# Nanobody design against a YCII-related protein

The target is a YCII-related domain-containing protein from Bacillales, or possibly one domain of it. Its site combines helices bearing acidic and hydrophobic side chains with a neighboring strand.

Target sequence: MHFMLKSTPPRTTFHQDMTSEERDIMLKHIAYWTDKQNQGIALVFGPVLNLSAPHGLSIIEVEDEAQVPKLIDEDPAVIAGIMPTKFYPMKAMLPKQHT

Starting nanobody: QVQLQESGGGLVQAGGSLRLSCAVSGSGITVAPMGWYRQAPGKQREFVASISTGGTTIYRDSVKGRFTISRDNAKNTVYLQMNSLKPEDTAVYYCNAFVYWPSDRYGQYAYWGQGTQVTVSS

Computed backbone of the complex, before any changes:
């Protein structure tokens, strides 16, 4: 099953004006999703560089939907209250060589 | 319909302790992470500590070893034990939480308390 995760930063200027604490948390956030990518759970993740509406994106593959809130709830950016996250079921059209 | 109520703030001398608590109320909600931010006059709001439903904690470096966050999932309540308080800890402390509504399992909604004043005198 595939889901798109959309994470909202605390302000539109977040990429320009992170505090040192916010930057440290975002490093943990990147490490968390990098680990999920290495496990084959996250197919792609990163910031969507829309200056008027910036957000984080993750495309994930899981065996059942109940896994999705668990993944979200242990993201350091979610734990710290920085990036509330929504998820949407999707149909992923992947090239065979992508995996 | 979701309310966050902080308590336990006050005036304390440097080296003293305070325990903050924040209860989240709302019909049928699921509370995910809970935490604390603080804001001193003329400064940006800053992260203090947070805890996941599963008990994973994150602390601001300057409070590690002095502050301890915990939660009671049955009461949807988060606690912040603040020891060895310093004047630079003086701020309004805000509780925050992310919540899932029963009608919208797909999205987290962020909520904040009104804040509780902590004043540490030198």
């Amino acid at each position: 099953m595939h889901f798109m995760l959309k994470s909202t930063p605390p302000r539109t200027t977040f990429h320009q004006d992170m505090t040192s604490e916010e930057r440290d948390i975002m490093l943990k956030h990147i490490a968390y999703w990098t680990d999920k990518q290495n496990q084959g759970i996250a197919l792609v993740f990163g910031p969507v560089l829309n200056l008027s509406a910036p957000h984080g994106l993750s495309i994930i593959e899981v065996e059942d939907e109940a896994q999705v809130p668990k993944l979200i709830d242990e993201d350091p950016a979610v734990i710290a209250g920085i990036m509330p996250t929504k998820f949407y079921p999707m149909k992923a059209m992947l090239p065979k060589q992508h995996t | 319909q979701v309310q966050l109520q902080e308590s336990g703030g006050g005036l304390v001398q440097a080296g003293g302790s305070l325990r903050l608590s924040c209860a989240v109320s709302g019909s049928g909600i699921t509370v995910a992470p809970m935490g604390w931010y603080r804001q001193a006059p003329g400064k940006q709001r800053e992260f203090v500590a947070s805890i996941s439903t599963g008990g994973t904690t994150i602390y601001r470096d300057s409070v590690k070893g002095r502050f301890t966050i915990s939660r009671d999932n049955a009461k949807n309540t988060v606690y912040l034990q603040m020891n060895s308080l310093k004047p630079e800890d003086t701020a309004v402390y805000y509780c925050n939480a992310f919540v899932y509504w029963p009608s919208d399992r797909y999205g987290q909604y962020a909520y904040w308390g009104q804040g509780t004043q902590v004043t540490v005198s030198s």

Every binding verdict here comes from a calculation on a predicted structure, and nothing is measured. Numbering is sequential along each chain, with no antibody scheme. All mutations are in the binder and are made on the template, the best design so far.

## Mutant 1

Together, p.Ser52Thr, p.Thr56Ser and p.Tyr106Trp are predicted to be very damaging. In the template, CDR2 residues Ser52 and Thr56 hydrogen-bond to target Glu74 and rest on Ile79, while CDR3 Tyr106 lies against target Phe87 and Pro89. The mutant cannot be placed reliably, so why these conservative changes cost so much is unclear.

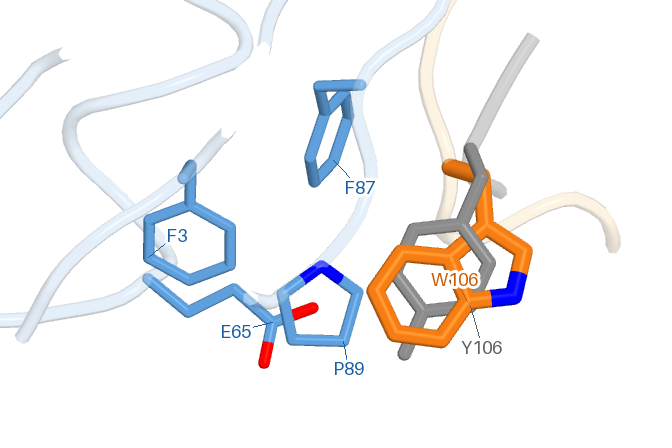
The p.Tyr106Trp mutation, old side chain gray and new orange, with target Glu65, Phe87 and Pro89 in blue. Here and below, any dashes link polar atoms that lie close in one sampled model; the text counts only contacts that most of the models share.

## Mutant 2

The pair p.Ser52Asp and p.Tyr106Glu is expected to hurt badly. No dependable complex emerges, but an acid at 52 may repel target Glu74, and Glu106 lacks the ring that covers target Phe87 and Pro89.

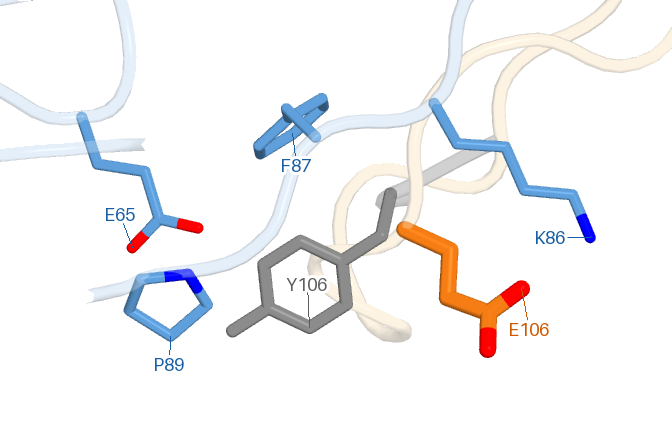
The p.Tyr106Glu mutation with target Glu65, Phe87 and Pro89.

## Mutant 3

In CDR3, p.Phe98Leu and p.Gln108Ser are predicted to impair binding. Template Phe98 covers target Val78, Gly81, Met83 and Pro84, while Gln108 hydrogen-bonds to target Asp73 and Thr85. Smaller side chains may not reach these partners, though the mutant's placement is uncertain.

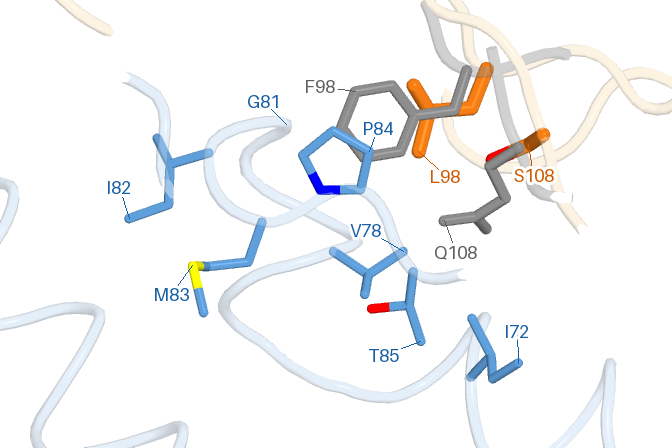
Mutations p.Phe98Leu and p.Gln108Ser with target Val78, Pro84 and Thr85.

## Mutant 4

The mutant carrying p.Gln108His and p.Tyr109Glu comes out behind in the prediction. His108 trades glutamine's hydrogen bonds for packing against target Ile72 and Val78, Glu109 loses a faint contact with target Lys86, and binder Phe98 leaves target Met83. The added packing apparently fails to offset these losses.

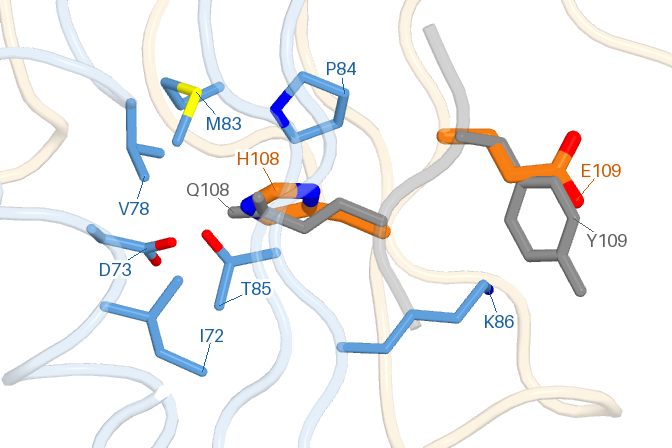
Mutations p.Gln108His and p.Tyr109Glu with target Ile72, Val78 and Lys86.

## Mutant 5

The calculation strongly disfavors p.Thr56Leu with p.Ile58Asn and p.Asn96Ser. Leucine lacks the hydroxyl that Thr56 offers target Glu74, and asparagine puts a polar group where Ile58 meets hydrophobic target Pro76 and Ile79. Binder Asn96 is peripheral, so the CDR2 changes seem likelier causes, but no reliable model confirms this.

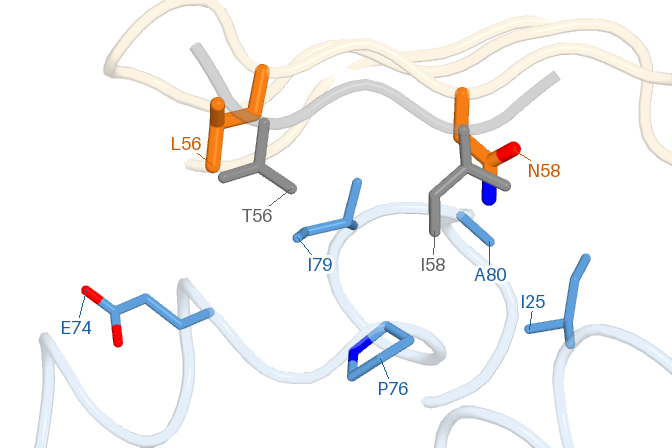
Mutations p.Thr56Leu and p.Ile58Asn with target Glu74, Pro76 and Ile79.

## Mutant 6

Combining p.Phe98Pro, p.Tyr100Leu and p.Arg105Ser is predicted to impair binding severely. CDR3 gives up Phe98's ring, Tyr100's hydrogen bond to target Asp73 and Arg105's salt bridge to target Glu65. Proline may also distort the loop, although the bound arrangement is unresolved.

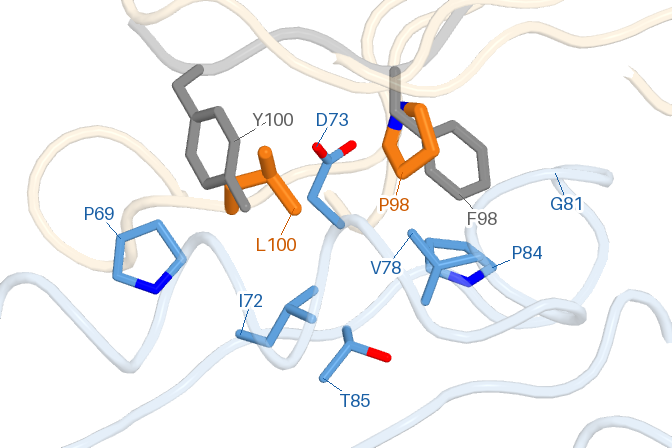
Mutations p.Phe98Pro and p.Tyr100Leu with target Asp73, Val78 and Pro84.

## Mutant 7

With p.Ser50Ile and p.Arg105Gly, the design comes out far behind in the prediction. Isoleucine cannot reproduce the hydrogen bond from CDR2 Ser50 to the backbone of target Ile79 and may crowd it, while glycine offers target Glu65 no charge. Without a trustworthy complex, either could be responsible.

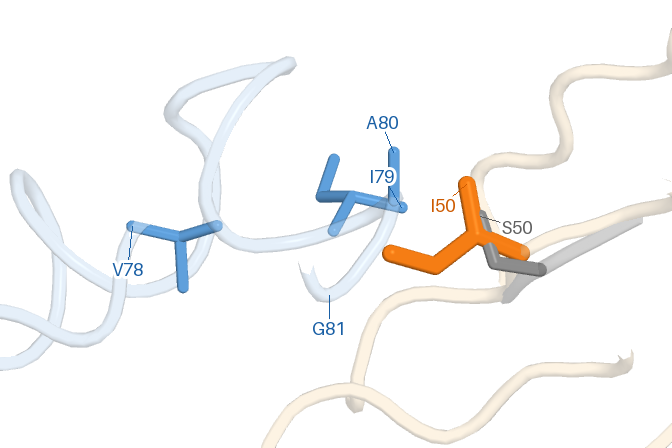
The p.Ser50Ile mutation, overlaid on the template's pose, with target Val78, Ile79 and Ala80.

## Mutant 8

The set p.Pro33Asn, p.Gly107Lys and p.Gln108Pro is predicted to be advantageous and becomes the template. In CDR1, Asn33 adds a hydrogen bond to the backbone of target Asp73, which proline cannot donate. Lys107 rests against target Lys86, presumably through its hydrocarbon stem. These gains may outweigh losing Gln108's hydrogen bonds, but framework contacts shift too, so no single mutation can be credited.

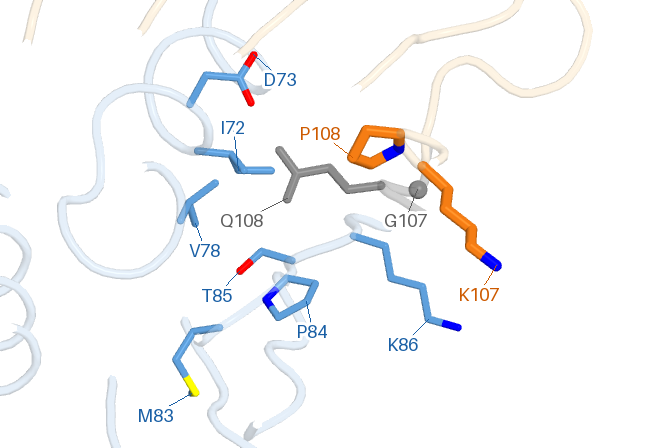
Mutations p.Gly107Lys and p.Gln108Pro with target Asp73, Thr85 and Lys86.

## Mutant 9

Introducing p.Ser50Arg and p.Tyr106Phe is expected to hurt. Arg50 still touches target Ile79 but loses serine's hydrogen bond, and binder Phe47 leaves target Ala80. Phe106 keeps tyrosine's packing and backbone pairing with target Phe87, which suggests that position 50 bears the cost.

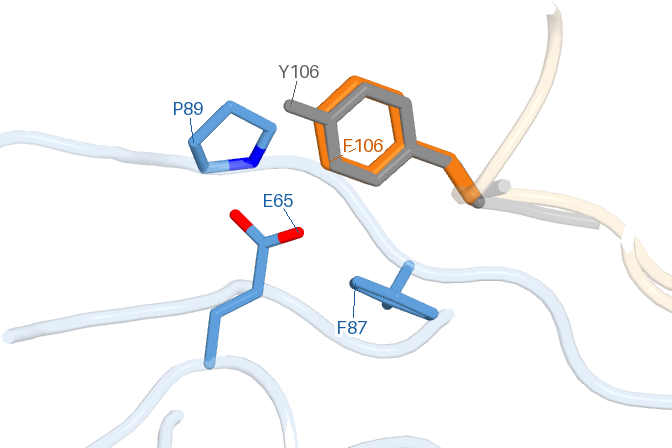
The p.Tyr106Phe mutation with target Glu65, Phe87 and Pro89.

## Mutant 10

Mutations p.Ser52His and p.Tyr100Asn are heavily disfavored by the calculation. The mutant has no convincing placement. Histidine may be too bulky beside target Glu74 and Ile79, and asparagine too short to replace Tyr100, which now leans on target Pro69.

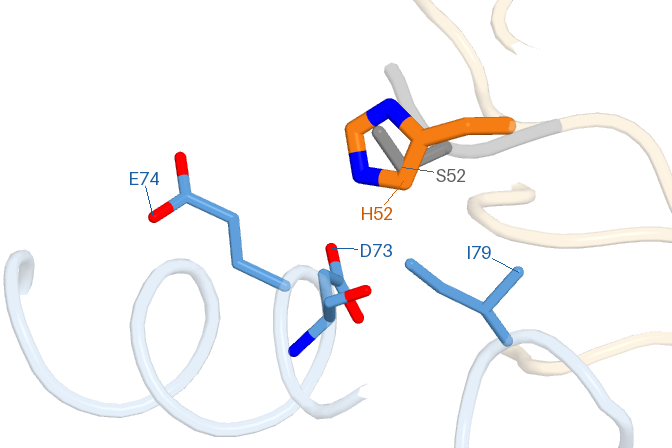
The p.Ser52His mutation with target Asp73, Glu74 and Ile79.

## Mutant 11

Together, p.Ser50Gly and p.Arg105His are predicted to improve binding, and both are carried forward. Their own contacts do not explain this: Gly50 loses the hydrogen bond to target Ile79, and His105 replaces the salt bridge to target Glu65 with a hydrogen bond. Elsewhere, binder Thr53 and Ile58 gain packing against target Asp73 and Pro76, respectively, so CDR2 may settle closer.

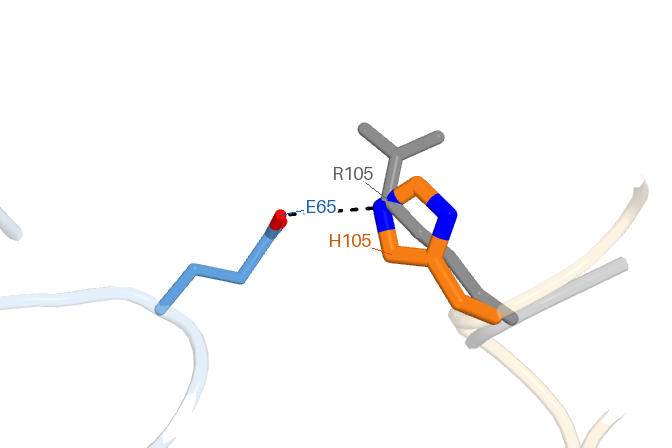
The p.Arg105His mutation with target Glu65.

## Mutant 12

The combination of p.Asn33Leu, p.Ile51Tyr and p.Gly54Asp is predicted to be highly damaging. Template Asn33 hydrogen-bonds through its backbone to target Asp73, while Ile51 and Gly54 only graze the target. Asp54 could be repelled by target Asp73 and Glu74, but the modelled complex is too uncertain to tell.

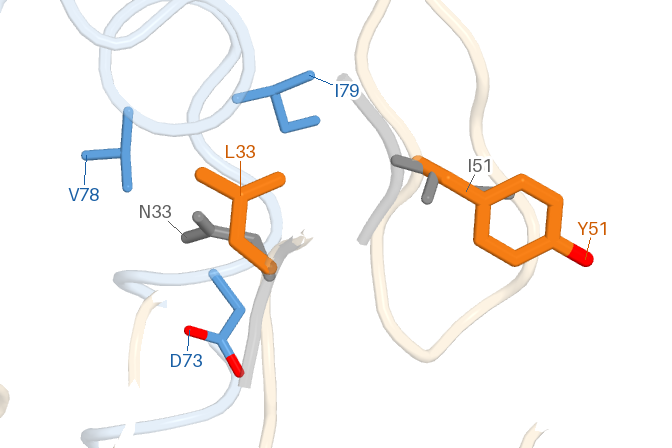
Mutations p.Asn33Leu and p.Ile51Tyr with target Asp73, Val78 and Ile79.

## Mutant 13

The prediction puts p.Gly50Ala with p.Gly54Phe far behind the template. Both add packing, Ala50 against target Ile79 and Phe54 against target Lys70 and Glu74. However, binder Asn33 and Thr53 lose their backbone hydrogen bonds to target Asp73, suggesting that the extra bulk displaces the loops.

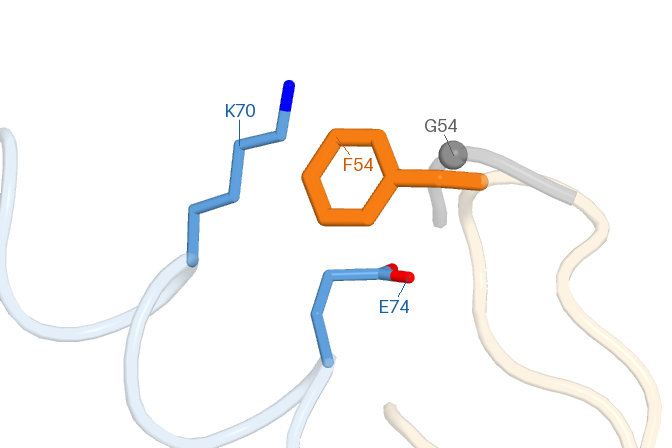
The p.Gly54Phe mutation with target Lys70 and Glu74.

## Mutant 14

Making p.Ile58Leu, p.Tyr106Asp and p.Pro108Asn is expected to hurt greatly. Leu58 shifts from target Pro76 toward Ala80, and Asn108 makes only glancing contact. Asp106 hydrogen-bonds to target Tyr88 but loses tyrosine's contacts with target Glu65, Phe87 and Pro89. Releasing that hold on the strand is plausibly the main cost.

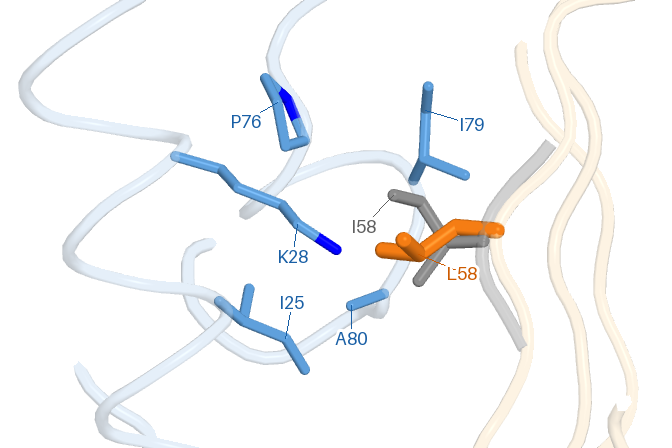
The p.Ile58Leu mutation with target Pro76, Ile79 and Ala80.

## Mutant 15

The calculation sharply disfavors p.Ala32Phe with p.Gly54Tyr and p.Tyr100Ile. Two large rings replace small residues near target Asp73, while the ring resting on target Pro69 disappears. Crowding and lost packing are both plausible, though no clear binding geometry emerges.

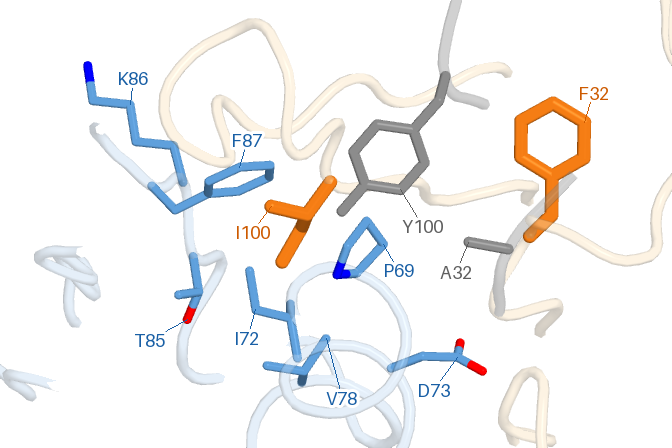
Mutations p.Ala32Phe and p.Tyr100Ile, overlaid on the template's pose, with target Pro69, Asp73 and Phe87.

## Mutant 16

Pairing p.Gly50His with p.Tyr100Glu is predicted to impair binding greatly. Histidine may crowd target Ile79, and glutamate replaces an aromatic contact at target Pro69 with negative charge near an acidic helix. Both readings are tentative because the mutant's position is poorly defined.

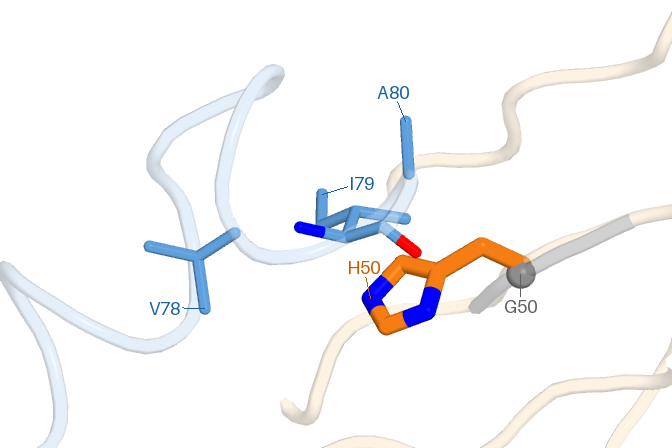
The p.Gly50His mutation, overlaid on the template's pose, with target Val78, Ile79 and Ala80.

## Mutant 17

With p.Ser52Gly and p.His105Arg, the mutant comes out ahead in the prediction and becomes the template. Arg105 restores the salt bridge to target Glu65. Gly52 gives up serine's hydrogen bond to target Glu74, but the backbone of binder Thr53 gains one, and binder Ala32 and Asn33 now press against target Asp73. Charge pairing and a closer fit may both contribute.

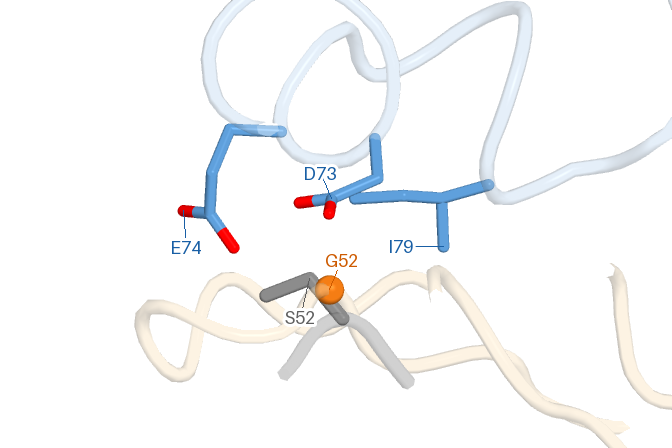
The p.Ser52Gly mutation with target Asp73, Glu74 and Ile79.

## Mutant 18

Jointly, p.Ala32Lys, p.Ile51Gly and p.Thr53Glu are predicted to be severely damaging. Glu53 keeps the backbone hydrogen bonds but replaces threonine's side-chain bond and packing at target Asp73 with a nearby like charge, a probable source of repulsion. Contacts at binder positions 32 and 51 hardly change, although Gly51 could loosen CDR2.

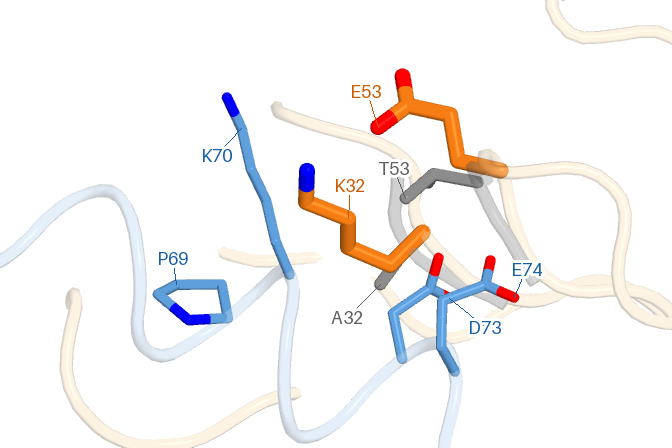
Mutations p.Ala32Lys and p.Thr53Glu with target Lys70, Asp73 and Glu74.

## The resulting design

Mutant 17 is the best overall and comes out far ahead of the start in the prediction, with a confidently modelled interface. It carries p.Pro33Asn, p.Ser50Gly, p.Ser52Gly, p.Gly107Lys and p.Gln108Pro.

Final sequence: QVQLQESGGGLVQAGGSLRLSCAVSGSGITVANMGWYRQAPGKQREFVAGIGTGGTTIYRDSVKGRFTISRDNAKNTVYLQMNSLKPEDTAVYYCNAFVYWPSDRYKPYAYWGQGTQVTVSS

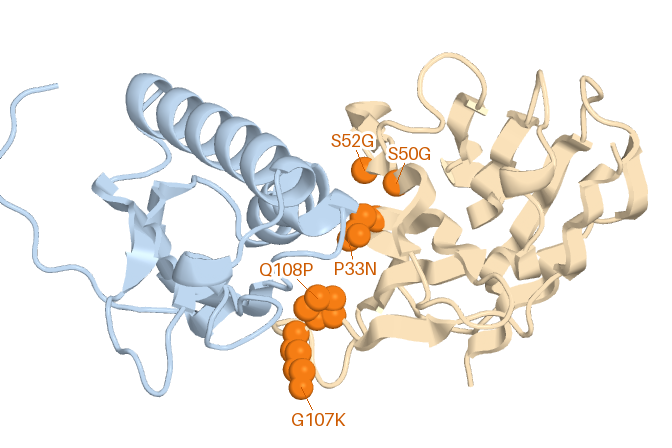
The final complex, target pale blue and binder pale orange, with side chains that differ from the start as orange spheres.

## What the predictions favor

No mutation is tested alone, so these preferences are inferred from combinations.

The predictions favor a compact CDR2 whose backbone at positions 53 to 56 hydrogen-bonds to target Glu74. Threonines at 53 and 56 supply hydroxyls for target Asp73 and Glu74, and glycines at 50, 52 and 54 appear to allow a close approach. Binder Ala32 and Asn33 fit against target Asp73, while hydrophobic Phe47 and Ile58 cover the target's Pro76, Ile79 and Ala80 patch.

In CDR3, they favor tyrosines at 100 and 106 against target Pro69, Phe87 and Pro89, with the backbone of 106 paired to the strand and Lys107 alongside target Lys86. Binder Arg105 and framework Arg60 form salt bridges with target Glu65 and Glu21, respectively, though histidine also appears tolerated at 105.

The calculation disfavors mutants that add bulk at binder positions 32, 50, 52 or 54, remove the rings at 100 or 106, or bring acidic side chains toward target Glu65, Asp73 and Glu74.